Interviewer: The target is a NifB/NifX family molybdenum-iron cluster-binding protein from Parasutterella, possibly one domain of it. Its sequence: MRIAIPYEDGVVCQHFGKAPQFKIFDVQPQGVVESVVIDSEASGHEALAEFLAAQGVQAVICGGIGQGALVSLAQSGIDVLPGVTGNPDEVIEALIAGTLQPEGTGGCGCGCGGHHHEEHAGGCGCGCH
The starting binder is a 63-residue minibinder: SFAHYSIPELERAIRRTARRVRILRRQVRRNAGSRVARELRRRLRAAETTLFALKVILMMRLN

The two are predicted to dock like this:
């Protein structure tokens, strides 16, 4: 299974349509088999969705993403999880482990809900002790 | 975590979580602009994240 993450400077790029690179992970139940960073070779959300589909990508984990890109990815059969930050390798490891949090793998100091803010950082989980 | 779920457990969890997402989406729409909408959106985001992870883990098991 192949998962793409928009990538810039070692972190999830927060602008899907403007990401200079994608990190593509080939994942199996036992873990990541292979990963590669490729340059984005498409302009516009339709061409970008087709580019990722041609790479065999089945899912995208990203930060910010526009509605047009969401529609284009869905039309290419690509599932999307937006609003993620942090290190893509850590995000994929958390996903495989079943521990991925809504705001990514970044440190959640307080847990889930003492904060009622709707920012990506403020979305850290509740119920942690 | 659900990384250790069997395929039937994953399928059941997906169905439950998908239902929860649908309910939360409706609640967010009904409460748009109110003080509770922020908390409802937070809960919706958590459920959507869980649903995505469950689907990916299932797909990895089926491949």
């Amino acid at each position: 299974m192949r998962i793409a993450i928009p990538y810039e400077d070692g972190v999830v790029c927060q602008h899907f349509g403007k990401a200079p690179q994608f990190k593509i992970f080939d994942v199996q139940p036992q873990g990541v088999v292979e990963s590669v960073v490729i340059d984005s070779e498409a302009s516009g959300h339709e061409a970008l969705a087709e580019f990722l589909a041609a790479q065999g990508v089945q899912a995208v984990i990203c930060g910010g993403i526009g509605q047009g890109a969401l529609v284009s990815l869905a039309q290419s059969g690509i599932d999307v999880l937006p609003g993620v930050t942090g290190n893509p390798d850590e995000v994929i490891e958390a996903l495989i482990a079943g521990t991925l949090q809504p705001e990514g793998t970044g440190g959640c100091g307080c847990g889930c809900g003492g904060h009622h803010h709707e920012e990506h950082a403020g979305g850290c989980g509740c119920g942690c002790h | 975590s659900f990384a250790h779920y069997s395929i039937p457990e994953l399928e059941r969890a997906i169905r439950r979580t998908a239902r929860r997402v649908r309910i939360l989406r409706r609640q967010v729409r009904r409460n748009a602009g109110s003080r509770v909408a922020r908390e409802l959106r937070r809960r919706l985001r958590a459920a959507e994240t869980t649903l995505f992870a469950l689907k990916v883990i299932l797909m990895m098991r089926l491949n």
How does it sit on the target?

Designer: Two helices joined by a loop, with helix 2 doing most of the work. In the middle, the binder's F52 lies on a mostly greasy patch of target strands and a neighboring helix: A59, I61, D79, V80, L81 and L95. Toward the end of the helix, V56, M59 and M60 gather around the target's M1, with M60 also reaching V27, Q28, P29 and I96. On the other side, T49 touches L81, L100 and P102. At the binder's front end, the S1 side chain hydrogen-bonds to the backbone of A97. Bear in mind that both the structures and the verdicts on binding are computed, the verdicts coming from how the predicted interfaces score; nothing here is a laboratory measurement.

Interviewer: Imagine a version that differs from this one only by R38->L, in helix 2. How would its predicted affinity compare?

Designer: Comparable, roughly unchanged by prediction. Neither the arginine nor the leucine holds a lasting contact with the target. That probably explains the flat result, although the modelled pose does shift a little. The swap isn't carried forward, so the starting design stays the reference.

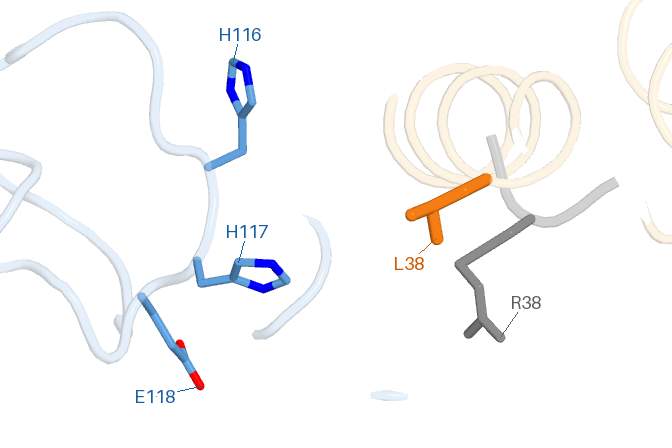
Close-up of R38->L, with the old side chain in gray, the new one in orange and the target's H116, H117 and E118 in blue. Dashes in these pictures mark polar contacts in a single prediction; the text counts only contacts that most of the models share.

Interviewer: Next, I57->F + N63->Q, one swap late in helix 2 and one at the binder's last residue. What does the pair do to binding?

Designer: It enhances predicted binding, by a large margin. I57 only grazes the target's L95, I96 and G98, while F57 settles against P29 and I96. N63 makes loose contact with M1; Q63 rests firmly on M1, hydrogen-bonds to its backbone and also bonds to Q58. The S1 side chain now reaches the backbone of I96. A larger aromatic and a longer amide plausibly both help, but the swaps come together, so neither can claim the gain. Both are kept, and this is now the best design so far.

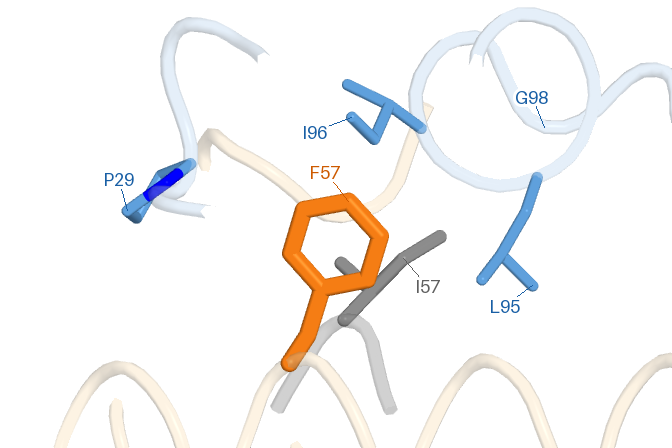
Close-up of I57->F, with the target's P29, L95, I96 and G98.

Interviewer: True or false: compared with the best design so far, R38->A + M60->Q changes predicted binding very little?

Designer: False; predicted binding deteriorates badly. Position 38 touches nothing steadily before or after. M60 lies across M1, V27, Q28 and P29, whereas Q60 keeps M1 and P29, loses V27 and trades its contact with Q28 for a hydrogen bond. Q63 also loses its footing on M1. A polar side chain probably suits this largely greasy spot less well, though the pair doesn't isolate that. Neither swap is kept.

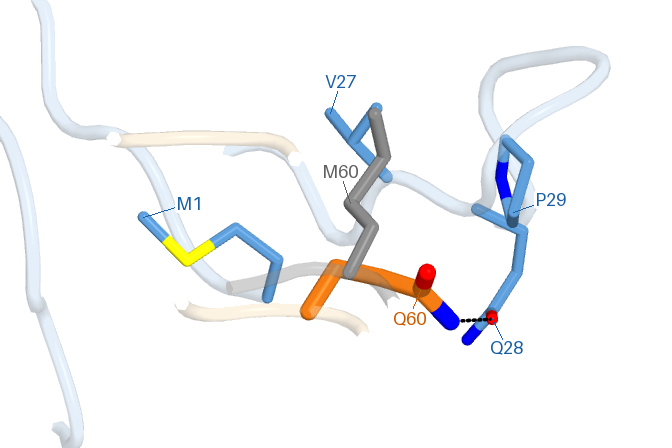
Close-up of M60->Q, with the target's M1, V27, Q28 and P29.

Interviewer: Is F57->I + Q63->A a gain-of-affinity candidate? It puts the original isoleucine back and shortens the last residue.

Designer: No, it reduces predicted affinity, and by a lot. I57 goes back to grazing L95 and I96, without F57's hold on P29. A63 has no lasting contact, so the bonds to M1 and Q58 vanish. The S1 bond to I96 and V56's contact with I3 go too. Lost contact area and lost hydrogen bonds both fit the drop, but their shares can't be separated. The best design so far keeps F57 and Q63.

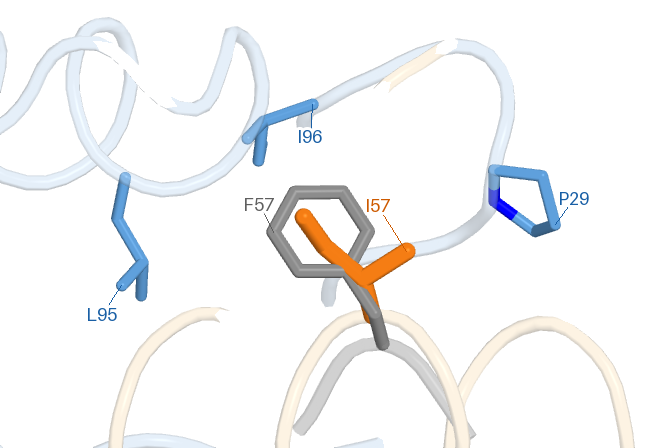
Close-up of F57->I, with the target's P29, L95 and I96.

Interviewer: If A46->V + F52->R were made, both in helix 2, would you call the result a stronger or weaker binder?

Designer: Much weaker, by prediction. F52 covers A59, I61, D79, V80, L81 and L95; R52 keeps only a side-chain hydrogen bond to the backbone of V80. A46 grazes P102, while V46 leans on G104 and T105. The pose shifts, and new contacts from F2, T49 and A53 don't make up the difference. Putting a charged side chain on a greasy patch is a likely cause, but it isn't tested alone here. The candidate is dropped.

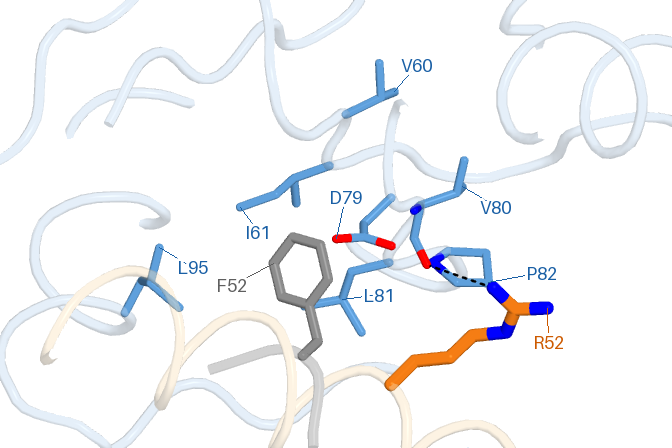
Close-up of F52->R, with the target's V60, I61, D79, V80, L81, P82 and L95.

Interviewer: Now picture the best design so far with a single swap, M60->V. How would its predicted affinity compare?

Designer: Lower than the reference, by a clear but not extreme margin. V60 still touches M1, V27, Q28 and P29, just as M60 does. The recorded difference is next door, where F57 loses P29. Valine is smaller than methionine, so it may fill the space less well, but the contacts explain only part of this. M60 stays.

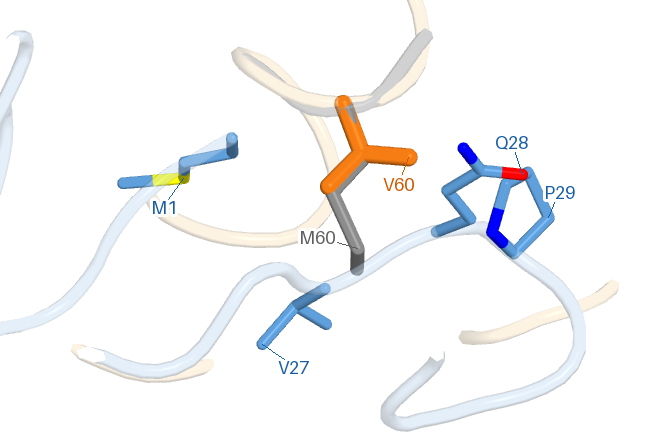
Close-up of M60->V, with the target's M1, V27, Q28 and P29.

Interviewer: Explain what F52->Y + V56->Y does to binding.

Designer: It impairs predicted binding severely. Before the change, F52 covers the central patch and V56 touches M1, I3 and L95. Afterwards the model can't place the binder reliably, so there are no new contacts worth reading. Two added hydroxyls and extra bulk at 56 may sit poorly in a greasy region, but that is only a guess. Neither tyrosine is carried forward.

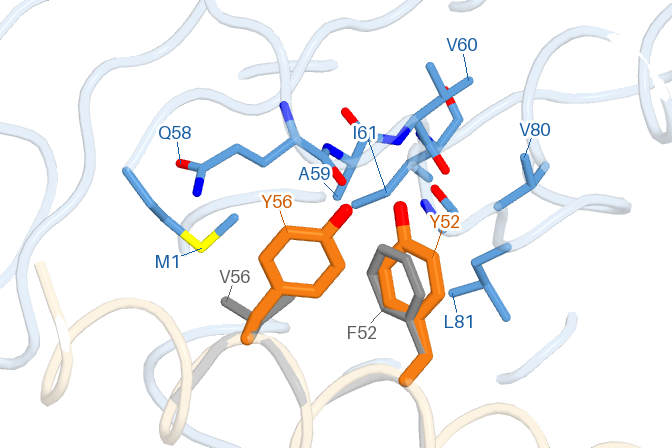
F52->Y + V56->Y, with the variant laid onto the earlier design's pose, near the target's M1, Q58, A59, V60, I61, D79, V80 and L81.

Interviewer: True or false: A32->R, in the loop between the helices, changes predicted binding very little?

Designer: True, as far as the predictions go. Neither the alanine nor the arginine makes a steady contact with the target, so the added charge probably has nothing to act on. The best design so far keeps A32.

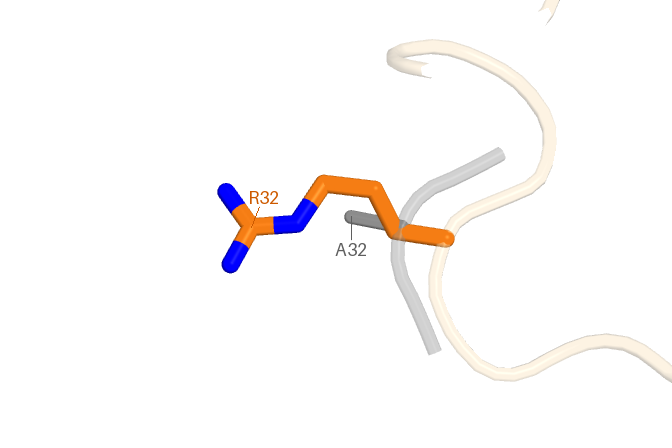
Close-up of A32->R, where no target residue is close enough to be drawn.

Interviewer: Back to position 60. Is M60->R a gain-of-affinity substitution?

Designer: No, predicted affinity falls sharply. M60 spans M1, V27, Q28 and P29, while R60 holds on to M1 alone. F57 also loses P29, and S1 loses its bond to the I96 backbone. This is a single swap, so the drop belongs to it. A charged side chain is likely a poor match for this mostly greasy pocket. M60 remains.

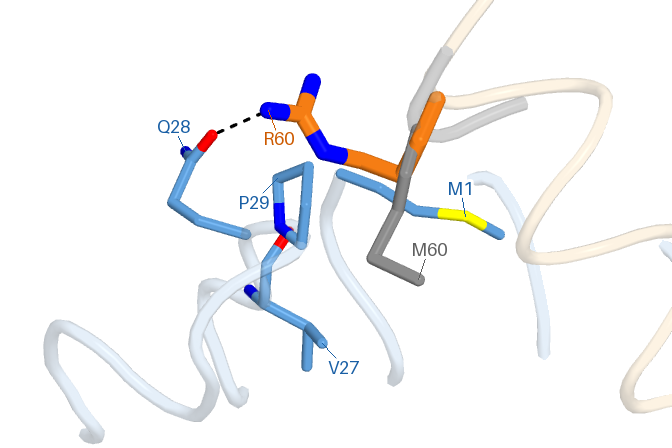
Close-up of M60->R, with the target's M1, V27, Q28 and P29.

Interviewer: One residue earlier, M59->K. Would you expect a stronger or weaker binder?

Designer: Stronger, by a clear predicted margin. M59 rests on M1 and nothing else. K59 keeps that contact, adds side-chain hydrogen bonds to the backbone of Q58 and G77, and forms a salt bridge with D79. Nearby, F52 now reaches V60 and K55 touches D79. Opposite charges meeting at D79 are the likely reason. K59 joins F57 and Q63 in the best design so far.

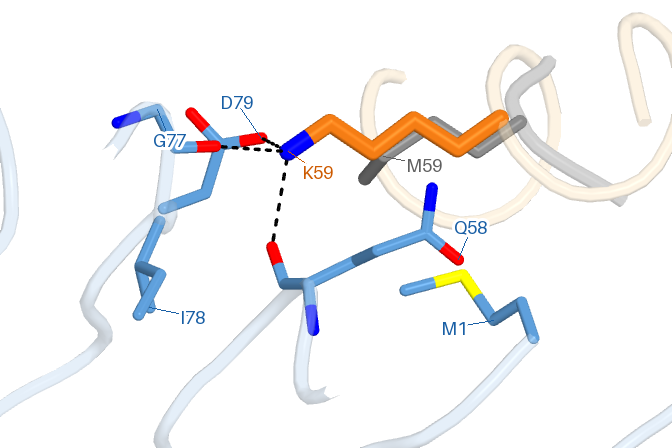
Close-up of M59->K, with the target's M1, Q58, G77, I78 and D79.

Interviewer: Take that design and change only E9->Q + A46->E. How would its predicted affinity compare?

Designer: Comparable, roughly unchanged. Position 9, in helix 1, has no lasting contact either way, and E46 gives up only A46's light touch on P102. Around them, R45 loses P102 while T49 picks it up, and K55 forms a salt bridge with D79. Those small trades may cancel out. Neither swap is adopted.

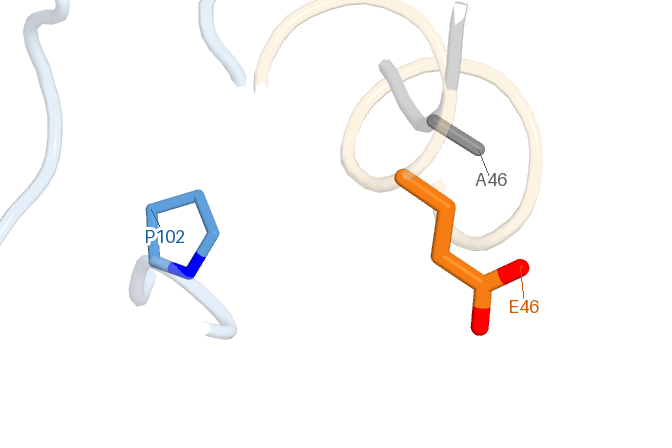
Close-up of A46->E, with the target's P102.

Interviewer: What does Q27->L + R43->E do to binding, with one swap in each helix?

Designer: It leaves predicted binding about where it is. None of the four side chains, old or new, holds on to the target, so even reversing the charge at 43 likely has little to act on. The best design so far is unchanged.

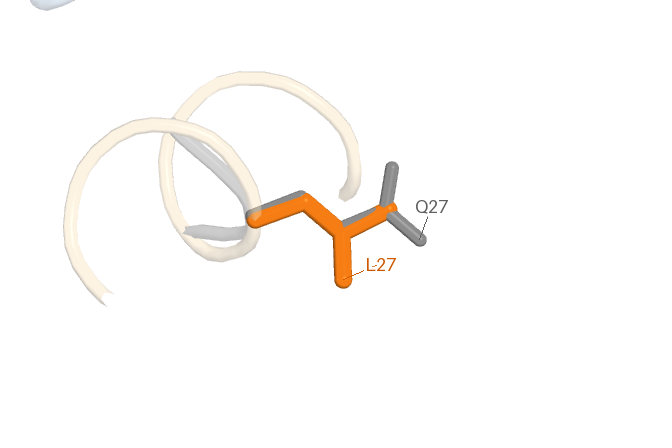
Close-up of Q27->L, with the old binder laid onto the new pose and no target residue close enough to be drawn.

Interviewer: True or false: A32->R + R38->A makes very little difference to predicted binding?

Designer: True. Both positions lack steady target contacts before and after, so moving a positive charge from one to the other probably doesn't reach the interface. Neither swap is kept.

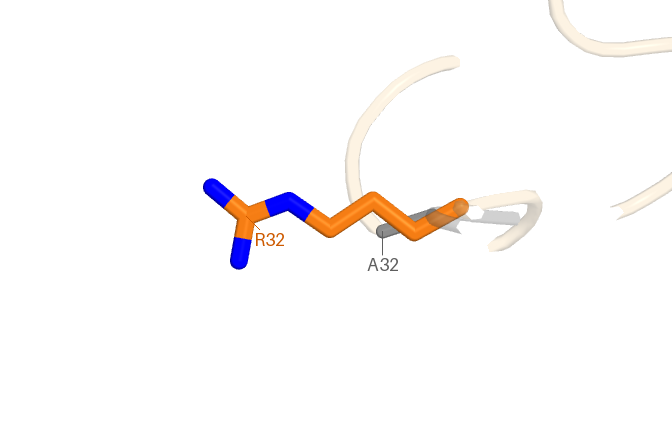
Close-up of A32->R from the paired candidate, with no target residue close enough to be drawn.

Interviewer: Is T49->W + F52->M a gain in affinity?

Designer: No, it costs a great deal of predicted affinity. W49 gains plenty: it keeps L81 and L100, adds P82, Q101 and P102, and hydrogen-bonds to the backbone of P82. M52, however, keeps only D79 and L81 of the seven residues F52 covers. The pose shifts, and S1 now bonds to A97's backbone instead of I96's. The loss of the aromatic ring at 52 may outweigh the new contacts, but the pair can't prove it. T49 and F52 stay.

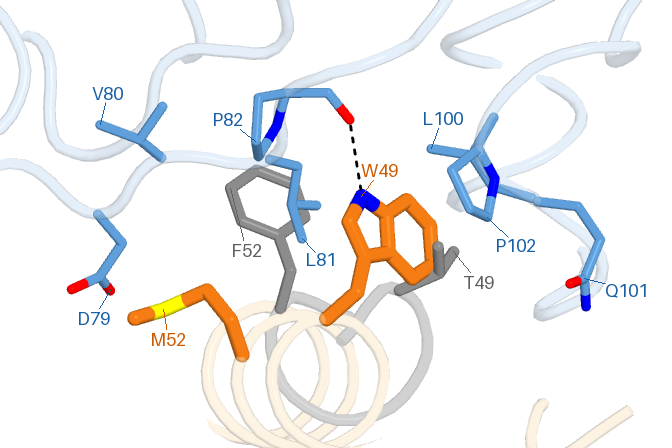
Close-up of T49->W + F52->M, with the target's D79, V80, L81, P82, L100, Q101 and P102.

Interviewer: And R38->A by itself? Stronger or weaker?

Designer: Neither; the prediction is comparable to before. With no steady contact on either side of the swap, there is little for it to change. It also makes M60->Q the likelier culprit in the earlier pair with R38->A, although the background then still had M59. R38 stays.

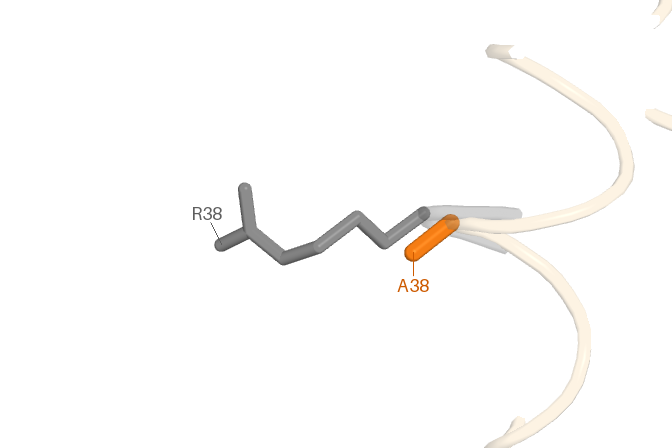
Close-up of R38->A, with no target residue close enough to be drawn.

Interviewer: Suppose the only differences are A46->L + F52->M. How does predicted affinity compare with the best design so far?

Designer: Lower, by a clear margin. L46 gets a firmer hold on P102 than A46 has. M52 keeps A59, D79, V80, L81 and L95 but loses V60 and I61, and K59 loses its bond to the G77 backbone. K55 gains a salt bridge with D79, which isn't enough to rescue the candidate. Methionine may cover the patch less fully than phenylalanine, though again two swaps are involved. Neither is kept.

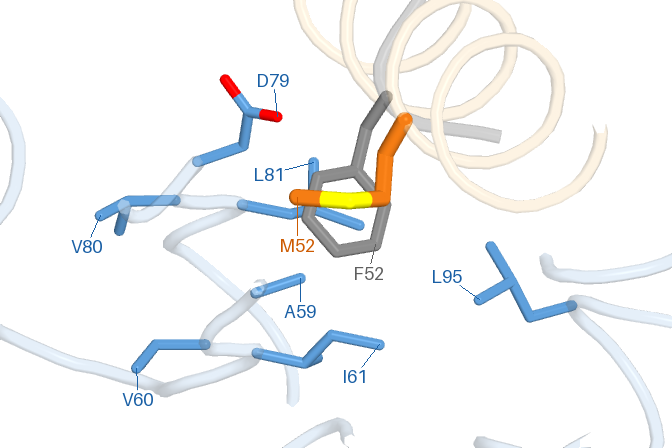
Close-up of F52->M, with the target's A59, V60, I61, D79, V80, L81 and L95.

Interviewer: Explain the effect of R45->A + F57->K, both in helix 2.

Designer: It impairs predicted binding, clearly though not drastically. A45 still touches P102, as R45 does. K57 loses both P29 and I96 and finds nothing in return. At the front end, S1 lets go of I96 and A97, and A3 lets go of P29. Swapping an aromatic for a charge beside greasy residues is a plausible cause, but the two changes aren't separated. R45 and F57 stay.

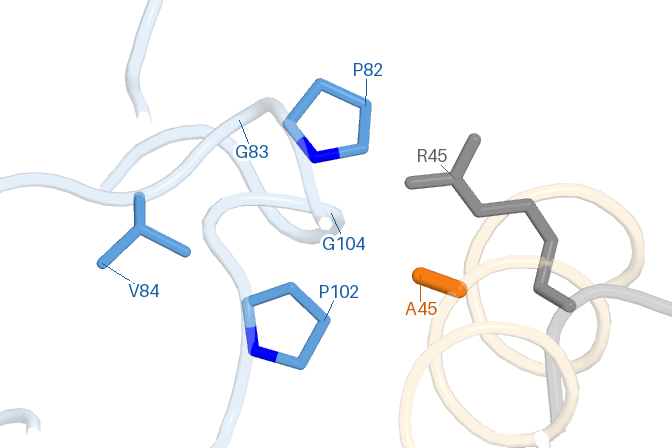
Close-up of R45->A, with the target's P82, G83, V84, P102 and G104.

Interviewer: True or false: A13->G + Q27->L, both in helix 1, barely alters predicted binding?

Designer: True. Neither position has a steady target contact in either version. The pose shifts, T49 touches P102 and K55 forms a salt bridge with D79, yet the prediction doesn't move. The contacts don't say why those additions count for so little. The best design so far stands.

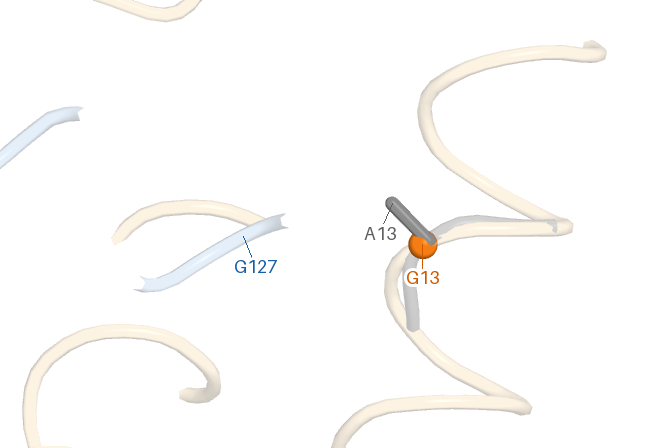
Close-up of A13->G, with the old binder laid onto the new pose and the target's G127.

Interviewer: Is F52->A + K59->Q a gain-of-affinity candidate?

Designer: No, predicted affinity drops heavily. A52 touches only L81, and Q59 keeps M1 but loses the D79 salt bridge and both backbone bonds. S1 and A3 lose contacts at the front end as the pose shifts. Lost bulk at 52 and lost charge at 59 both fit the result, and they can't be told apart here. F52 and K59 stay.

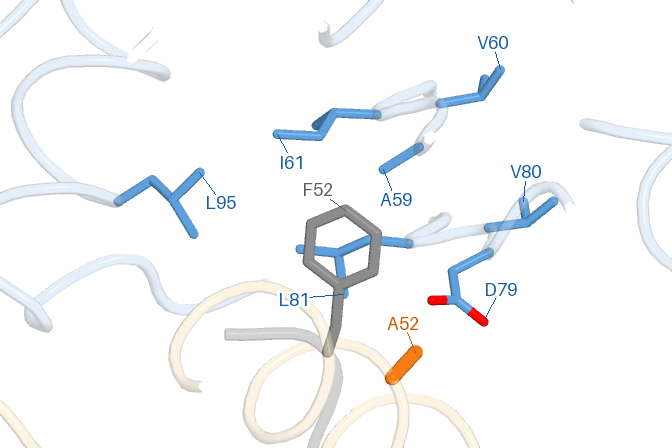
Close-up of F52->A, with the target's A59, V60, I61, D79, V80, L81 and L95.

Interviewer: So which design ends up as the overall best?

Designer: The one carrying I57->F, N63->Q and M59->K, predicted to bind far better than the starting design. Its sequence: SFAHYSIPELERAIRRTARRVRILRRQVRRNAGSRVARELRRRLRAAETTLFALKVFLKMRLQ

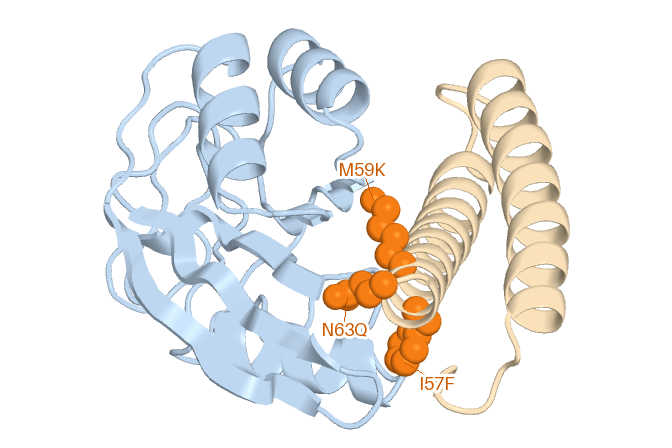
The whole final complex, with the target in pale blue, the binder in pale orange and the side chains that differ from the start as orange spheres.

Interviewer: What does this target want from a binder?

Designer: The predictions favor a greasy helix face with polar contacts at its edge. At 52 they favor phenylalanine, over A59, V60, I61, L81 and L95. Arginine, tyrosine, methionine and alanine all appear in losing candidates, though always alongside another swap. At 60 they favor methionine, against M1, V27, Q28 and P29. Valine and arginine each lose on their own, and glutamine loses in a pair.

At 57 they favor an aromatic against P29 and I96; isoleucine and lysine do worse, again only in pairs. At 59 the case for lysine is cleaner, because that swap wins alone and pairs its charge with the target's D79. At 63, glutamine's bonds to M1 look useful, but its share is never separated from that of position 57.

Avoid charge at 60, and probably at 52 and 57. Don't count contacts and assume a gain, either: the tryptophan at 49 adds several in a losing candidate, and an extra K55 salt bridge with D79 appears in candidates that are no better or worse. Positions 9, 13, 27, 32, 38 and 43 lie away from the interface, and the swaps tried there, alone or together, leave predicted binding about the same. They are better places to adjust other properties than to look for affinity.